The target was a DUF1488 domain-containing protein from Achromobacter: MKFTKSTGAKAQGDAIVFSLDVNGVTRQFEISGDVLRRRFGARDDSAAELLHAFENGADAVRDAAGQARSIPTEGVIPLGAGDFD

The starting binder was an antibody Fv: VH: EVQLVQSGAEVKKPGASVKVSCKASGYTFTSYYMHWVRQAPGQGLEWIGGIKTVNGKTKYRQKFQGRVTMTADTSTSTVYMELSSLRSEDTAVYYCARRDLLRRSRSWFDVVSVWGQGTLVTVSS VL: DVQVTQSPSSLSASVGDRVTITCRSSQSLYQSNDFSSLSWYLHKPGKAPQLLIYEISKRFSGVPDRFSGSGSGTDFTLTISSLQPEDFATYYCMQLRRSRLTFGQGTKVEIK

Residues are numbered sequentially along each chain. All structures came from modelling, and the effects on binding were predicted from those structures rather than measured.

The site combined a nonpolar patch with several charges. Heavy-chain L101 and W108, both in CDR-H3, lay against target P78, while heavy-chain R99 and R103 formed salt bridges with target D83 and E30, respectively. Light-chain F35 rested on target R38, R39 and A81, and light-chain E55 paired with that same R38.

## Trial 1: light-chain S99G

Light-chain S99G, in CDR-L3, was predicted to be harmful. The serine had touched target D85 and hydrogen-bonded to it. The variant could not be placed reliably, but glycine lacks the hydroxyl and may also have loosened the loop. The start remained the running best.

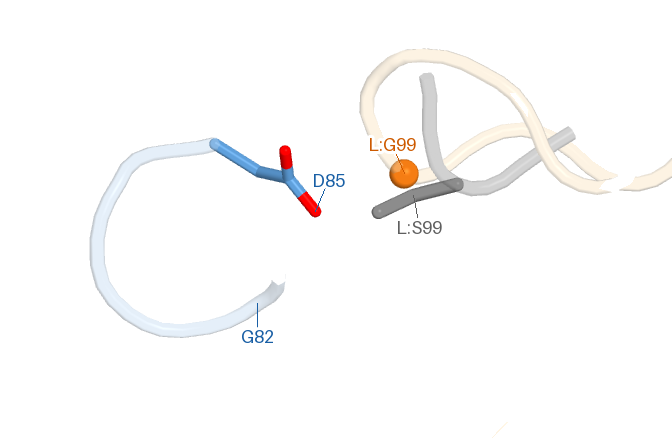
Light-chain S99G near target G82 and D85, with the old side chain gray, the new residue orange and the target's residues blue. Dashes in these pictures mark polar contacts in a single prediction; the discussion ignores those that don't recur across predictions.

## Trial 2: heavy-chain V54S, light-chain S99R

With heavy-chain V54S and light-chain S99R, the modelled interface deteriorated sharply. The valine, in CDR-H2, had only grazed target Q67, while the serine had bonded to target D85. Arginine might seem a natural partner for aspartate, but no dependable pose emerged, and neither mutation could be blamed alone.

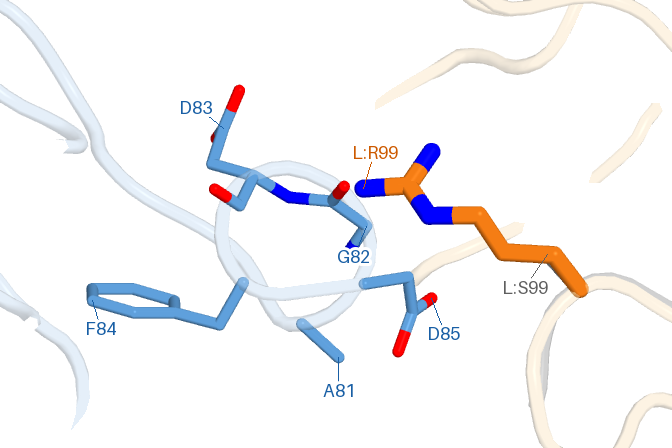
Light-chain S99R, laid onto the earlier pose, near target D83, F84 and D85.

## Trial 3: heavy-chain S107P

Heavy-chain S107P was expected to reduce affinity. This CDR-H3 serine had made only marginal contact with target D14 and S32, and the variant's placement was uncertain. Proline restricts the backbone, so it may have distorted the loop beside heavy-chain W108.

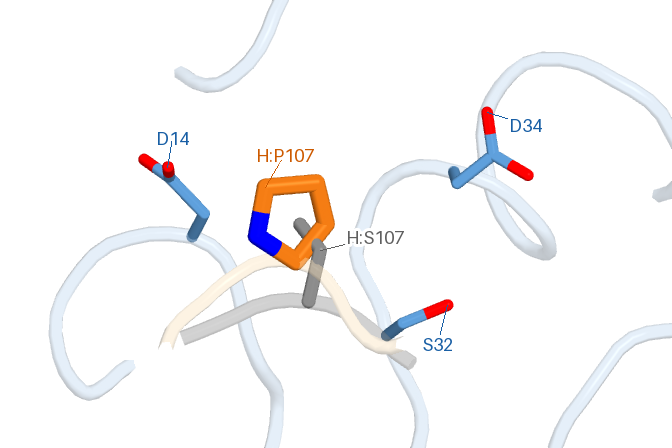
Heavy-chain S107P, laid onto the earlier pose, near target D14, S32 and D34.

## Trial 4: heavy-chain Y33H and W108Y

Together, heavy-chain Y33H and W108Y were predicted to be very damaging. The tyrosine at 33, in CDR-H1, had lacked a steady partner, whereas the tryptophan had covered target S32 and P78. A smaller ring plausibly covered that patch less well, though the pair gave no clear pose and was never separated.

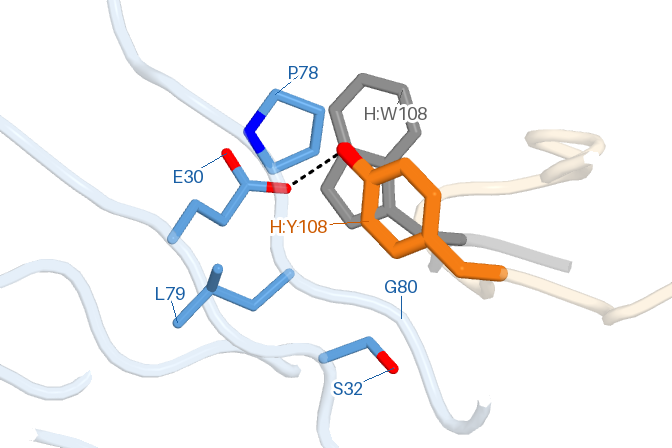
Heavy-chain W108Y near target E30, S32 and P78.

## Trial 5: heavy-chain Y33W and S113D

With heavy-chain Y33W and S113D, the modelled interface improved, and both entered the running best. Where tyrosine had made no lasting contact, tryptophan lay against target G82 and hydrogen-bonded to its backbone. Glycine leaves its backbone accessible, which suits a flat ring bearing an NH donor. Heavy-chain position 113, in CDR-H3, had no steady contact before or after, although an indirect contribution remained possible.

Nearby, heavy-chain Y32 gained contacts with target G82 and D83. Heavy-chain R99 lost its salt bridge, and heavy-chain D110 lost its hold on target A81 and G82.

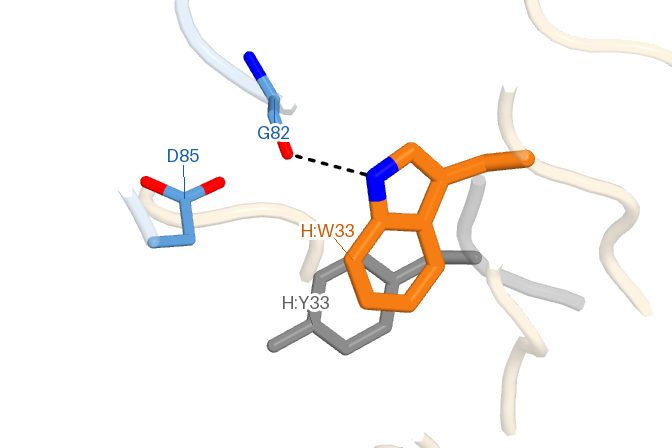
Heavy-chain Y33W near target G82 and D85.

## Trial 6: heavy-chain Y32F, light-chain S36D

Combining heavy-chain Y32F with light-chain S36D was predicted to be harmful. The tyrosine had bonded to the backbone of target G82, and the CDR-L1 serine had brushed target R38. Losing the tyrosine hydroxyl was a plausible cost, but without a trustworthy pose the aspartate could not be excluded.

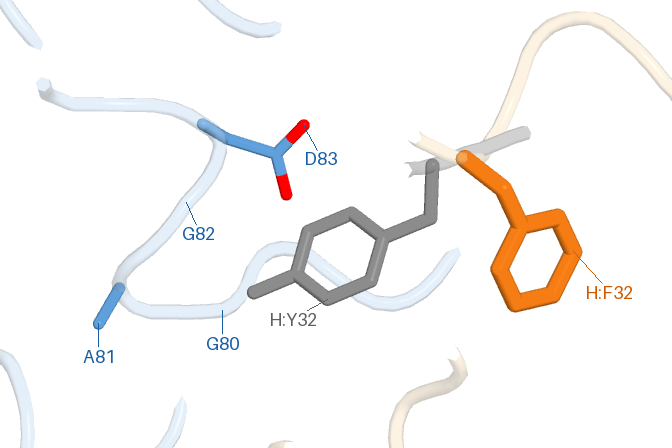
Heavy-chain Y32F beside target G80 through D83.

## Trial 7: light-chain D34K

Light-chain D34K was expected to reduce affinity greatly. The aspartate, in CDR-L1, had scarcely touched target R38, so lost packing explained little. Although the new geometry was unresolved, reversing the charge near target R38 and R39 probably replaced attraction with repulsion.

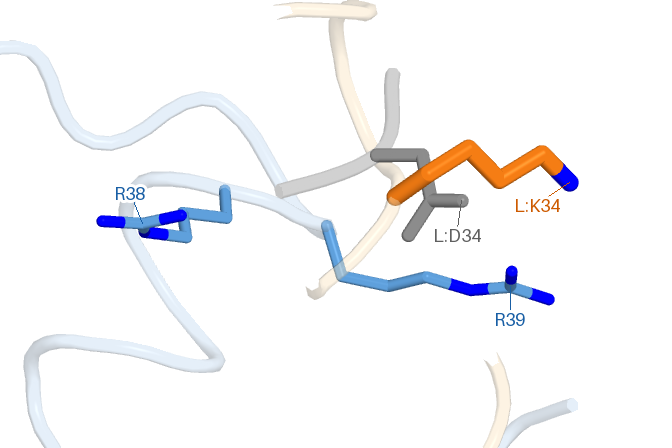
Light-chain D34K near target R38 and R39.

## Trial 8: heavy-chain Y32H and L101W

Heavy-chain Y32H and L101W made the modelled interface deteriorate severely. The tyrosine had engaged target G82 and D83, and the leucine had fitted against target P78 and G80. Histidine may have fallen short of the backbone bond, or tryptophan may have crowded the patch; there was no reliable pose to distinguish these.

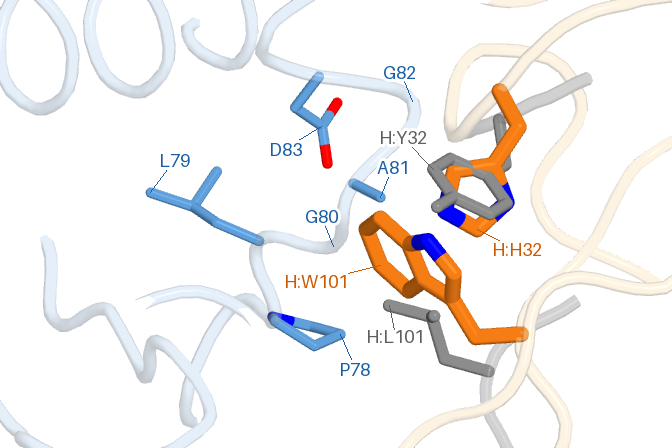
Heavy-chain L101W and Y32H along target P78 through D83.

## Trial 9: heavy-chain F29Y and R104Y

Heavy-chain F29Y and R104Y were predicted to be advantageous, and both were carried forward. The new tyrosine at 29, in CDR-H1, just reached target R69, where phenylalanine had made no steady contact. Neither residue at 104, in CDR-H3, engaged the target consistently. Meanwhile, heavy-chain K52 exchanged a salt bridge with target D83 for a bond to the backbone of target G82. These contacts did not clearly explain the gain.

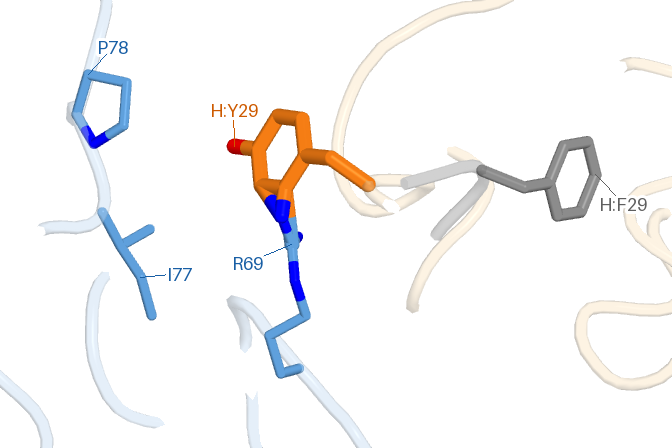
Heavy-chain F29Y near target R69, I77 and P78, with the old binder laid onto the new pose.

## Trial 10: heavy-chain D110M, light-chain N33L

The pairing of heavy-chain D110M and light-chain N33L was predicted to be highly damaging. The CDR-H3 aspartate had skimmed target A81, and the CDR-L1 asparagine had skimmed target R38 and R39. The variant had no well-defined pose. Hydrophobic replacements may have disturbed polar interactions supporting the loops, but the contacts offered little explanation.

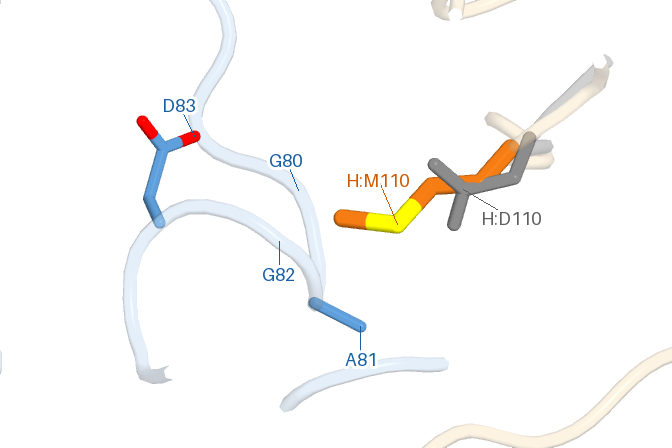
Heavy-chain D110M, laid onto the earlier pose, beside target G80 through D83.

## Trial 11: heavy-chain K52R

Heavy-chain K52R, in CDR-H2, was expected to enhance affinity and joined the running best. Lysine had bonded to the backbone of target G82. Arginine instead bonded to the backbone of target P78 while forming a salt bridge with target D83, probably because its broad guanidinium group could serve two partners.

The pose also shifted. Heavy-chain T30 met target P72, and heavy-chain Y32 gained target G80 and A81, while heavy-chain N55 and K57 lost hydrogen bonds to target Q67 and D85, respectively.

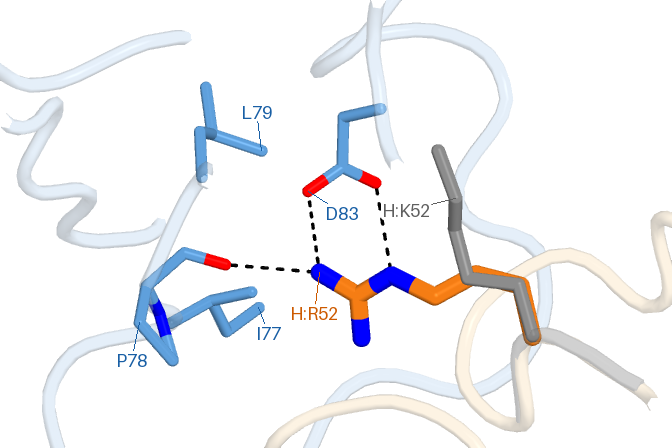
Heavy-chain K52R near target P78 and D83, with the old binder laid onto the new pose.

## Trial 12: heavy-chain R52L

After heavy-chain R52L, the modelled interface deteriorated steeply. The variant could not be positioned with confidence, but a leucine side chain can supply neither the bond to target P78 nor the salt bridge with target D83. This position apparently needed reach and polar, positively charged chemistry.

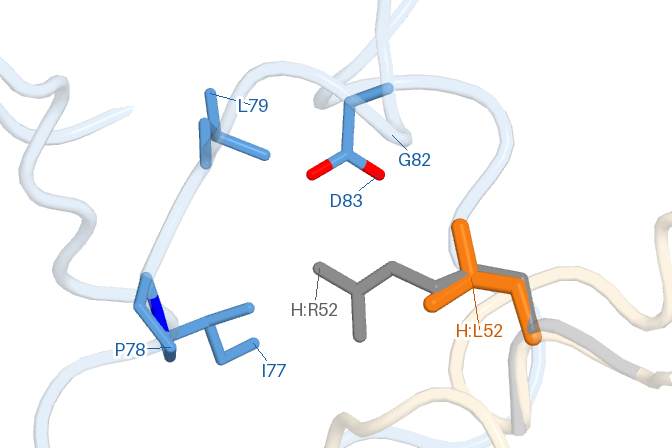
Heavy-chain R52L, laid onto the earlier pose, near target P78, G82 and D83.

## Trial 13: heavy-chain R103K, light-chain S99R

Heavy-chain R103K with light-chain S99R was predicted to be very harmful. Lysine kept the charge but lost the salt bridge to target E30. The new light-chain arginine replaced serine's hydrogen bond to target D85 with a salt bridge and also engaged target G82. However, heavy-chain K59 lost its bonds to target D85, and heavy-chain T30 left target P72. The arginine may simply have displaced an existing partner, though the two mutations' effects were not isolated.

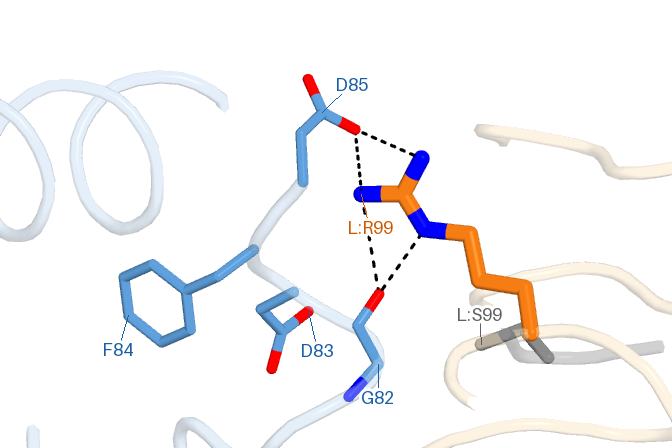
Light-chain S99R beside target G82 through D85.

## Trial 14: heavy-chain R52K and R106S

Heavy-chain R52K and R106S were together expected to reduce affinity. Lysine bonded only to the backbone of target D83, giving up arginine's salt bridge and its bond to target P78. Heavy-chain position 106 stayed peripheral, near target D14. The pose shifted and several contact changes from trial 11 reversed, consistent with a preference for arginine at 52, although the serine may have contributed.

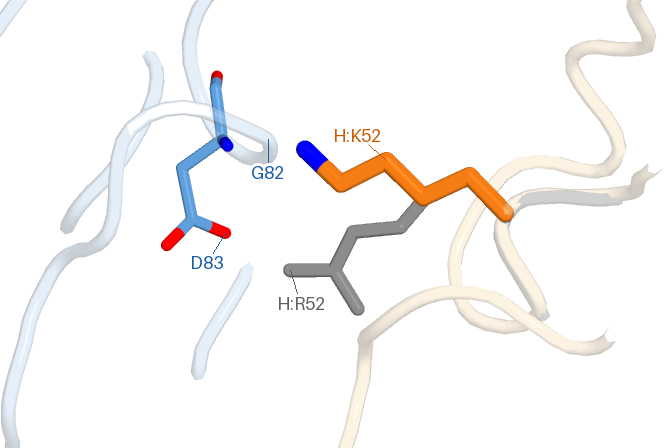
Heavy-chain R52K near target G82 and D83, with the old binder laid onto the new pose.

## Trial 15: heavy-chain V54A

Heavy-chain V54A was predicted to be severely damaging. In the running best, the valine sat against target A68 and made backbone-to-backbone hydrogen bonds with target R69 and S70. Alanine only brushed target Q67 and R69, and heavy-chain T30 and Y32 also lost contacts. Valine's branched side chain probably helped seat the loop for those backbone bonds.

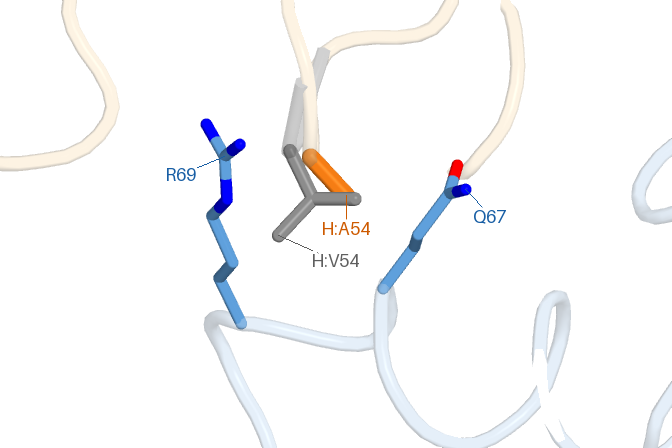
Heavy-chain V54A near target Q67 and R69, with the old binder laid onto the new pose.

## The overall best

The best design came from trial 11: VH: EVQLVQSGAEVKKPGASVKVSCKASGYTYTSYWMHWVRQAPGQGLEWIGGIRTVNGKTKYRQKFQGRVTMTADTSTSTVYMELSSLRSEDTAVYYCARRDLLRYSRSWFDVVDVWGQGTLVTVSS VL: DVQVTQSPSSLSASVGDRVTITCRSSQSLYQSNDFSSLSWYLHKPGKAPQLLIYEISKRFSGVPDRFSGSGSGTDFTLTISSLQPEDFATYYCMQLRRSRLTFGQGTKVEIK

It carried heavy-chain F29Y, Y33W, K52R, R104Y and S113D, with the light chain unchanged. Its modelled interface was greatly improved over the start, although confidence in that interface was moderate.

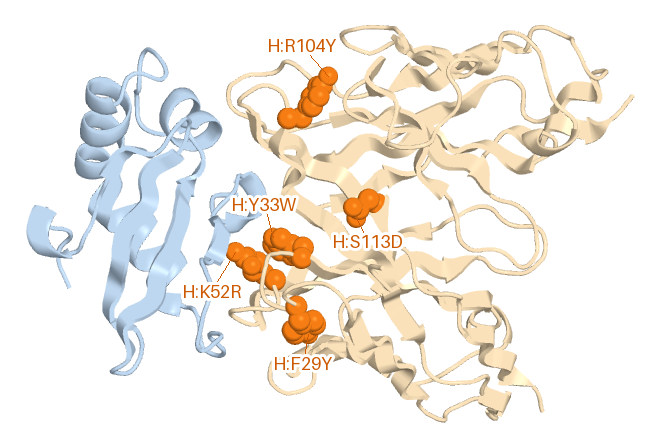
The final complex, with the target pale blue, the binder pale orange and side chains differing from the start as orange spheres.

The predictions favored aromatic hydrogen-bond donors, heavy-chain Y32 and W33, against the backbone around target G82, and arginine at heavy-chain 52 to span target P78 and D83. Packing came from heavy-chain V54 at target A68, heavy-chain L101 and W108 at target P78, and light-chain F35 across target R38 and R39. Among the target's acids, E30 paired with heavy-chain R103, and D85 with heavy-chain K59 and light-chain S99.

Single mutations argued against lysine at light-chain 34, glycine at light-chain 99, proline at heavy-chain 107, leucine at heavy-chain 52 and alanine at heavy-chain 54. Paired mutations cautioned, less decisively, against shrinking heavy-chain W108, enlarging heavy-chain L101, replacing heavy-chain Y32 or R103, or putting arginine at light-chain 99. Overall, the predictions favored side chains that reached the target's exposed backbone and matched its local charge while preserving existing packing.